# Reading a minibinder interface with a bacterial endonuclease

The target is a DNA/RNA non-specific endonuclease from Lactobacillaceae, possibly a single domain of it: MAKTDYKPSSTRKKTVKTTRKKAKAAGKKAQKVSKRQIKIGRQIIIINQNRPKFSKATLTRKHGAWQRYGQLDFLNRATTANAMLNKQLMPTEQRAPLYVDPTGWHNKKISSGWLYNRCHLIGYQLTGQNNNLRNLITGTRSLNTPCMERYENQVAAYLRSSRKHYIRYQVQPVFKSNNLLASGVQMQGKSIGSNRVRFNIYIRNIQAGVKLNYKTGTSQVTN

The starting design is a 63-residue minibinder: MKLTLKDLELTITDKKMKVEFKYDGDEWIANIDPELMEELVKKYSTDEEIKEYILEVIREIFL

The site centers on a target strand running from Arg36 to Ile40, which pairs with the binder's third strand through backbone hydrogen bonds. The target's Ile38, Ile40, Ile45 and Tyr202 offer hydrophobic surface, and its Lys35, Arg36, Lys39, Arg42, Lys176 and Arg204 supply positive charge. The binder's first helix lies by the target's Arg42, while its second reaches Tyr202 and Arg204.

Every structure and every effect on binding described here comes from computation, with nothing measured. Each variant is built on the best design so far, the incumbent, and compared with it.

## Asparagine 31 to phenylalanine, isoleucine 61 to tyrosine, leucine 63 to methionine

Asn31, in the pairing strand, hydrogen-bonds to the target's Gln37. Ile61, in the second helix, rests against the target's Ile45 and Tyr202, and the terminal Leu63 grazes its Lys176.

The variant scores above the starting design and becomes the incumbent. Phe31 lies against Gln37 with the strand pairing intact, Tyr61 meets the target's Ile47 and Tyr202, and Met63 stays peripheral. The two rings plausibly cover more surface, though neither is tested alone.

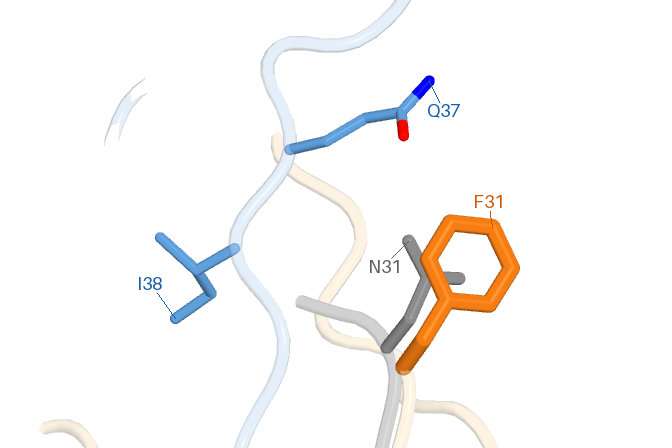
Asparagine 31 to phenylalanine beside the target's Gln37 and Ile38, with the old side chain gray, the new one orange and target residues blue. Dashes in these pictures mark polar contacts in a single prediction; the text goes by what most predictions agree on, which may be fewer bonds.

## Glutamate 27 to leucine, aspartate 33 to tyrosine

Glu27, in the pairing strand, leans on the target's Lys35. Asp33, just past that strand, touches target residues 39 to 41 and forms a salt bridge with Lys39.

This pair scores far below the incumbent. Leu27 moves to the target's Val33, and Tyr33 reaches its Arg42 but cannot keep the salt bridge. Removing two acids beside such a basic strand is a likely cause.

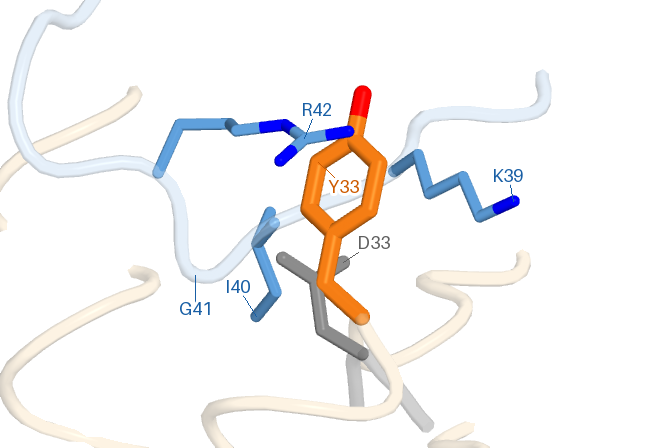
Aspartate 33 to tyrosine, with the target's Lys39, Ile40, Gly41 and Arg42.

## Leucine 40 to glutamate, serine 45 to tyrosine

Neither the binder's Leu40, in the first helix, nor its Ser45, in the following loop, touches the target consistently.

The result falls far below the incumbent. The new residues also stay clear, so contacts do not explain the drop. A charge replacing leucine may disturb the binder's own core.

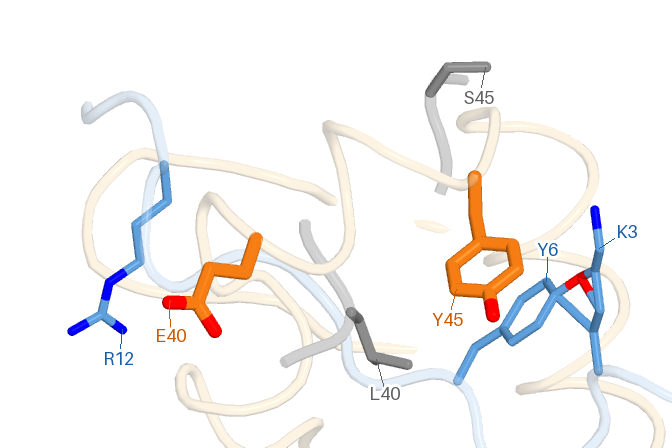
Serine 45 to tyrosine and leucine 40 to glutamate, with the target's Lys3, Tyr6 and Arg12.

## Lysine 18 to aspartate, glutamate 38 to aspartate, isoleucine 54 to arginine

The binder's Lys18 (second strand) and Glu38 (first helix) make no lasting target contact. Ile54, in the second helix, brushes the target's Ile40.

Together the substitutions score far below the incumbent. Asp18 skims the target's Lys29, Asp38 stays clear, and Arg54 presses against the target's Ile40. A charge on that hydrophobic patch may be costly, and aspartate generally suits strands and helices poorly.

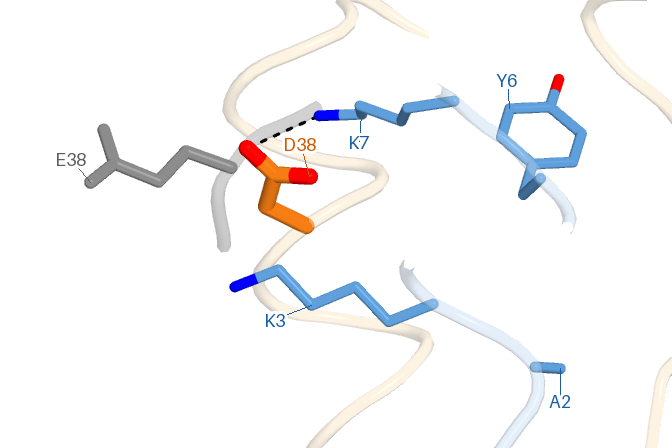
Glutamate 38 to aspartate, with the target's Ala2, Lys3, Tyr6 and Lys7.

## Phenylalanine 31 to tryptophan, methionine 63 to glutamate

Phe31 covers the target's Gln37, while Met63 only grazes its Lys176.

Scoring above the incumbent, this variant takes its place. Trp31 hydrogen-bonds to Gln37, and the binder settles so that its Glu60 lies more closely along the target's Arg204. Glu63 remains marginal but adds negative charge near Lys176. Either substitution could account for the gain.

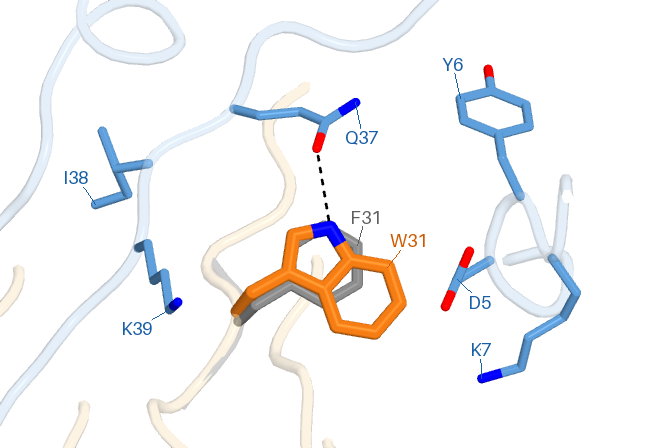
Phenylalanine 31 to tryptophan, with target residues including Gln37, Ile38 and Lys39.

## Lysine 18 to methionine, tryptophan 28 to tyrosine, isoleucine 58 to methionine

Lys18 is off the interface. Trp28, in the pairing strand, spans the target's Arg36, Gln37 and Ile38, and Ile58, in the second helix, just reaches its Ile40.

The variant scores below the incumbent. Met18 touches nothing, and Tyr28 no longer covers Gln37. Met58 gains contact with the target's Ile40 while the binder's Val57 loses it. The smaller ring may be responsible, as may a rearranged helix.

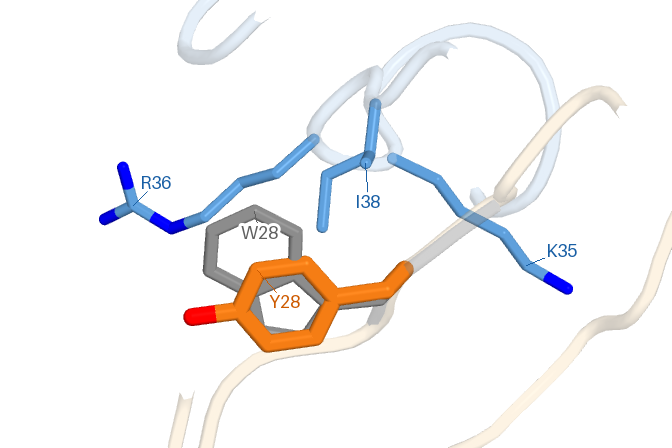
Tryptophan 28 to tyrosine, with the old binder laid onto the new pose beside the target's Lys35, Arg36 and Ile38.

## Glutamate 9 to valine, tryptophan 31 to isoleucine, valine 57 to glutamate

Glu9, in the first strand, has no regular partner on the target. Trp31 bonds to the target's Gln37, and Val57, in the second helix, sits against its Ile40 and Arg204.

This combination lands far below the incumbent, and the complex cannot be modelled reliably enough to read contacts. Forcing a carboxylate against Ile40 is one plausible cause.

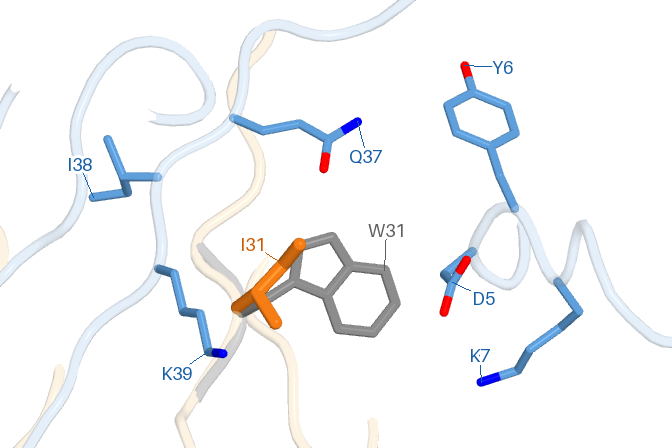
Tryptophan 31 to isoleucine, with the variant laid onto the earlier design's pose near the target's Gln37, Ile38 and Lys39.

## Isoleucine 29 to tyrosine, glutamate 60 to aspartate

Ile29 touches the target's Lys35 and pairs with its strand. Glu60, in the second helix, forms a salt bridge with the target's Arg204, a hydrogen bond to its Tyr202 and a backbone hydrogen bond to its Lys176.

The pair scores below the incumbent. Tyr29 adds contact with the target's Gln37. Asp60 keeps the links to Arg204 and Lys176 but loses Tyr202, suggesting that it is one methylene too short to serve all three.

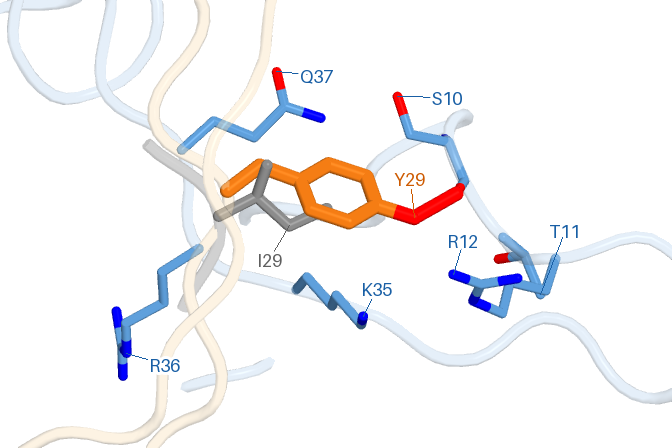
Isoleucine 29 to tyrosine, with target residues including Lys35, Arg36 and Gln37.

## Glutamate 35 to arginine, tyrosine 53 to phenylalanine

The binder's Glu35, in the first helix, forms a salt bridge with the target's Arg42. Tyr53, in the second, lightly touches the target's Arg42 and Arg204.

The score is about level with the incumbent, which stays. Both new residues are out of contact. The lost bridge seems dispensable, perhaps because the binder's Glu39 also pairs with Arg42.

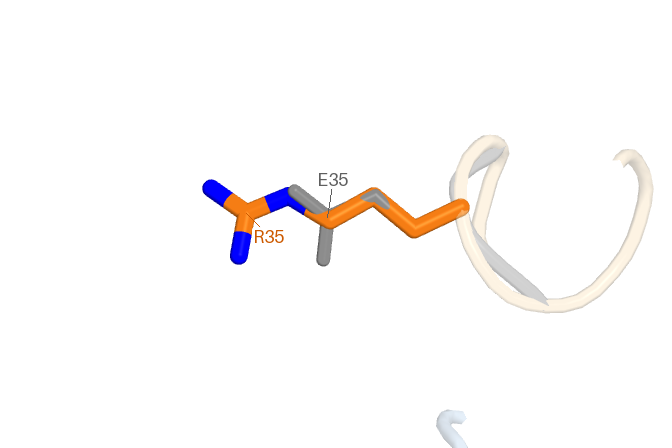
Glutamate 35 to arginine, with the old binder laid onto the new pose and no target residue near enough to draw.

## Alanine 30 to leucine, glutamate 60 to aspartate

Ala30, in the pairing strand, nestles against the target's Ile38 and Ile40. Glu60 links the target's Lys176, Tyr202 and Arg204.

Here the score drops far below the incumbent. Leu30 meets the same isoleucines, and Asp60 again loses Tyr202, despite salt bridges to both Lys176 and Arg204. The fall exceeds that of the earlier Asp60 variant, hinting that leucine crowds a tight space.

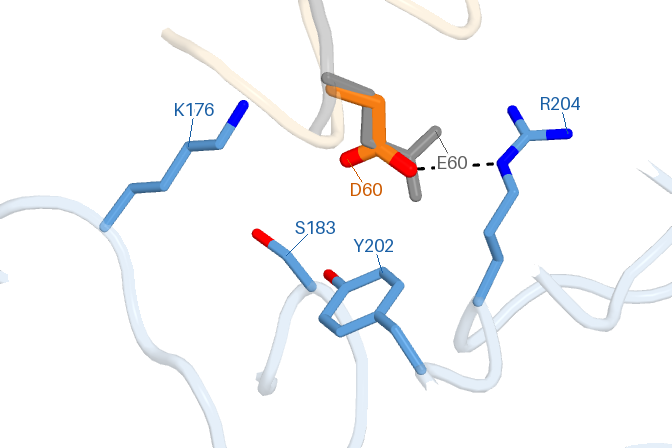
Glutamate 60 to aspartate, with the old binder laid onto the new pose beside the target's Lys176, Ser183, Tyr202 and Arg204.

## Glutamate 9 to tyrosine, lysine 18 to glutamine

These positions, in the binder's first two strands, normally sit away from the target.

The variant roughly ties the incumbent and is set aside. Gln18 stays clear, and Tyr9 finds the target's Lys17, a contact outside the main site that apparently adds little.

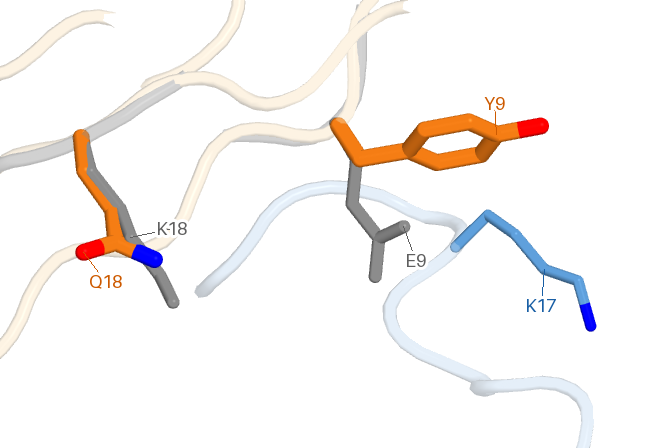
Glutamate 9 to tyrosine and lysine 18 to glutamine, with the old binder laid onto the new pose near the target's Lys17.

## Glutamate 35 to glutamine, arginine 59 to lysine, glutamate 60 to arginine

Glu35 pairs with the target's Arg42. In the second helix, Arg59 grazes the target's Lys176 and Glu60 bridges to its Arg204.

Far below the incumbent is where this variant scores. All three positions lose contact, and Tyr61 leaves the target's Ile47. Since losing the Glu35 bridge was tolerated earlier, the likelier cause is Arg60 bringing positive charge toward Lys176 and Arg204.

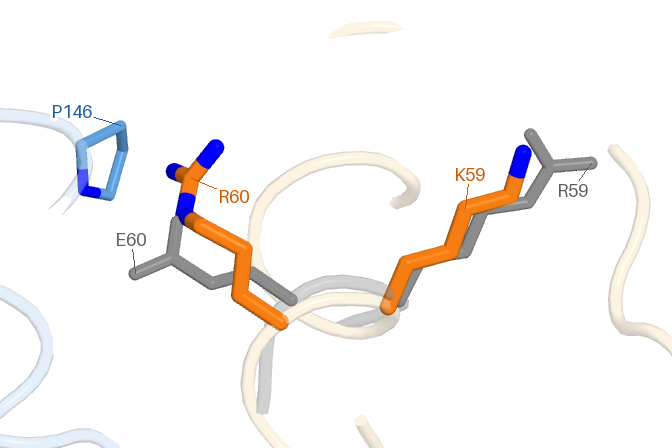
Glutamate 60 to arginine and arginine 59 to lysine, with the old binder laid onto the new pose near the target's Pro146.

## Glutamate 20 to histidine, aspartate 26 to phenylalanine, glutamate 60 to threonine

Each acid forms a salt bridge: Glu20 (second strand) with the target's Lys35, Asp26 (pairing strand) with its Arg36, and Glu60 with its Arg204.

The variant scores far below the incumbent. His20 hardly reaches Lys35, Phe26 merely rests on Arg36, and Thr60 ends up by the target's Tyr151. Losing all three bridges probably explains much of the fall.

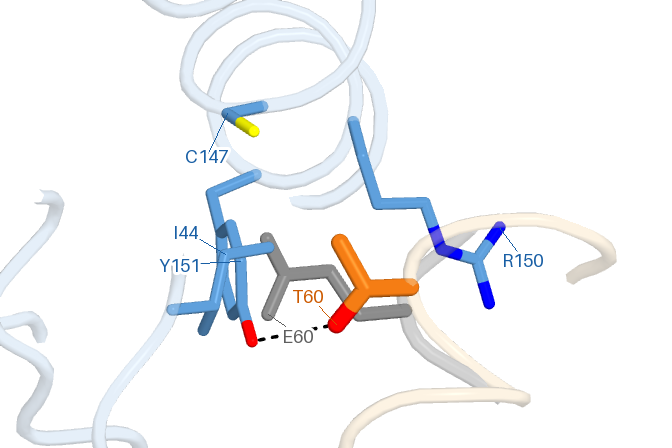
Glutamate 60 to threonine, with the old binder laid onto the new pose beside the target's Ile44, Cys147, Arg150 and Tyr151.

## Isoleucine 32 to valine, glutamate 60 to valine

Ile32 ends the pairing strand against the target's Ile40, and Glu60 engages its Lys176, Tyr202 and Arg204.

This pair also comes in far below the incumbent. Val32 scarcely reaches Ile40, and Val60 touches Tyr202 without any polar bonds. Hydrophobic contact seems a poor replacement for the carboxylate, though the shorter residue 32 may share the cost.

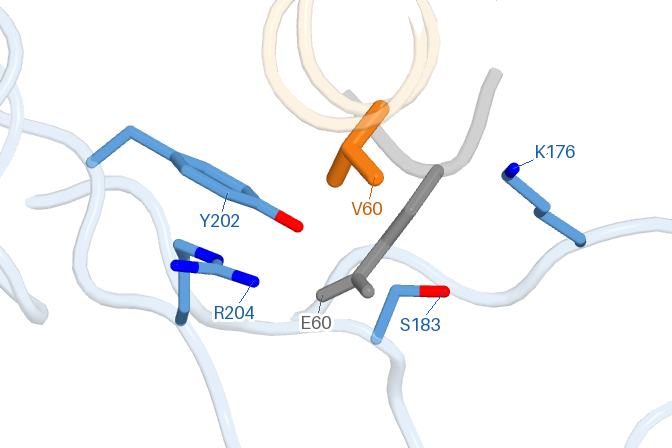
Glutamate 60 to valine, with the target's Lys176, Ser183, Tyr202 and Arg204.

## Alanine 30 to isoleucine, tyrosine 61 to isoleucine

Ala30 touches the target's Ile38 and Ile40, and Tyr61 lies against its Ile47 and Tyr202.

The score slips below the incumbent by a clear margin. Ile30 keeps only Ile40, and Ile61 trades both partners for the target's Ile45. Crowding at position 30 and loss of the ring at 61 are both plausible causes.

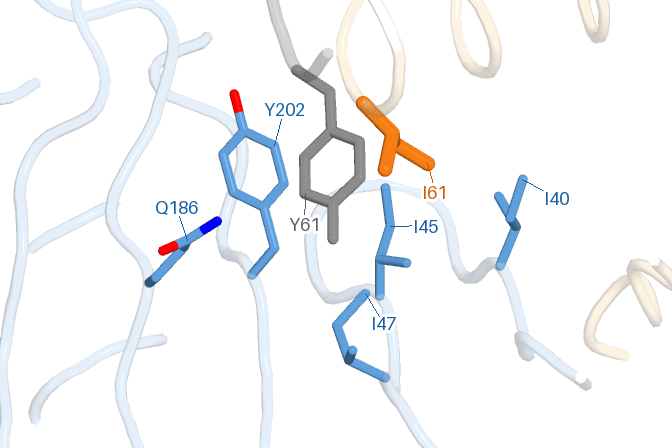
Tyrosine 61 to isoleucine, with the target's Ile40, Ile45, Ile47, Gln186 and Tyr202.

## Glutamate 20 to alanine, tryptophan 31 to phenylalanine

Glu20 forms a salt bridge with the target's Lys35, and Trp31 hydrogen-bonds to its Gln37.

The variant scores much like the incumbent, which is kept. Ala20 makes no contact, and Phe31 lies on Gln37 with the backbone pairing preserved. Neither lost bond appears essential, which hints that Glu63 contributed to the earlier gain.

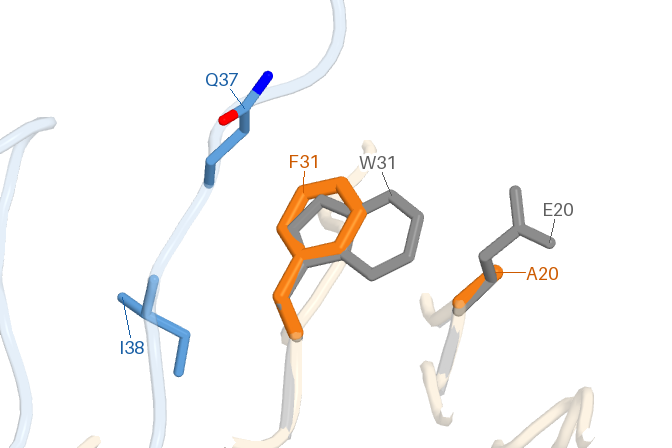
Tryptophan 31 to phenylalanine and glutamate 20 to alanine, with the old binder laid onto the new pose beside the target's Gln37 and Ile38.

## Glutamate 20 to arginine, isoleucine 32 to phenylalanine, tyrosine 61 to phenylalanine

Glu20 pairs with the target's Lys35, Ile32 contacts its Ile40, and Tyr61 meets its Ile47 and Tyr202.

These substitutions score below the incumbent. Arg20 sets a like charge beside Lys35, and Phe32 stays on Ile40. Phe61 keeps its partners and adds the target's Tyr6, Ile38 and Ile45. Charge repulsion or the bulk of Phe32 may outweigh those extra contacts.

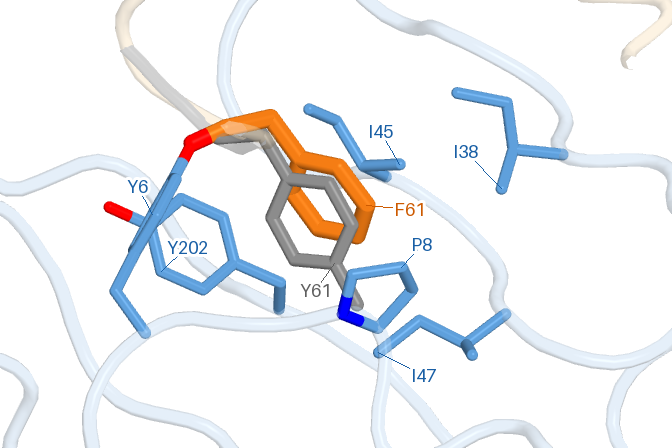
Tyrosine 61 to phenylalanine, with the old binder laid onto the new pose among the target's Tyr6, Pro8, Ile38, Ile45, Ile47 and Tyr202.

## Lysine 16 to isoleucine, tryptophan 31 to leucine

Lys16 sits in a binder loop off the interface, while Trp31 bonds to the target's Gln37.

The score is essentially unchanged, and the incumbent stands. Ile16 stays clear, and Leu31 rests on Gln37 with the strand still paired. Position 31 apparently does not require a ring.

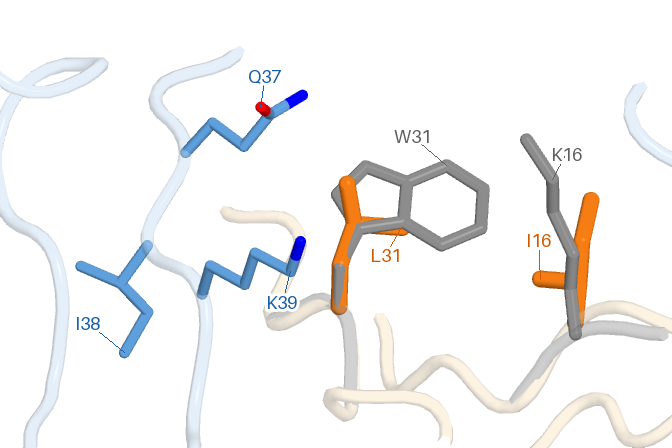
Tryptophan 31 to leucine and lysine 16 to isoleucine, with the old binder laid onto the new pose beside the target's Gln37, Ile38 and Lys39.

## The final design and what the target favors

The best design carries asparagine 31 to tryptophan, isoleucine 61 to tyrosine and leucine 63 to glutamate. It scores far above the start, with a confidently predicted interface: MKLTLKDLELTITDKKMKVEFKYDGDEWIAWIDPELMEELVKKYSTDEEIKEYILEVIREYFE

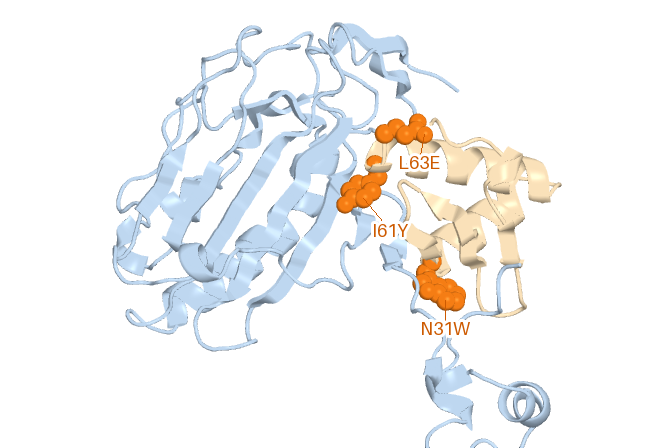
The final complex, with the target pale blue, the binder pale orange and side chains that differ from the start as orange spheres.

Because substitutions always came in groups, preferences at single positions remain inferences. The predictions favor a binder whose residues 27 to 33 pair with the target's Arg36 to Ile40 strand. They favor tryptophan at binder position 28, a small alanine at 30 and isoleucine at 32, while tryptophan, phenylalanine and leucine all serve at 31.

On the second helix, glutamate at 60 has the strongest support. It has the charge for the target's Arg204 and the length to reach its Tyr202, and every variant replacing it scores lower. Tyrosine at 61 suits the target's Ile47 and Tyr202, and positions 54 and 57 appear best kept hydrophobic.

Around the basic rim, the predictions favor keeping the binder's acids at 26, 27, 33 and perhaps 63, whereas those at 20 and 35 seem expendable. They disfavor positive charge facing the target's Lys35 or Arg204, charge against its Ile40, and added bulk at binder position 30.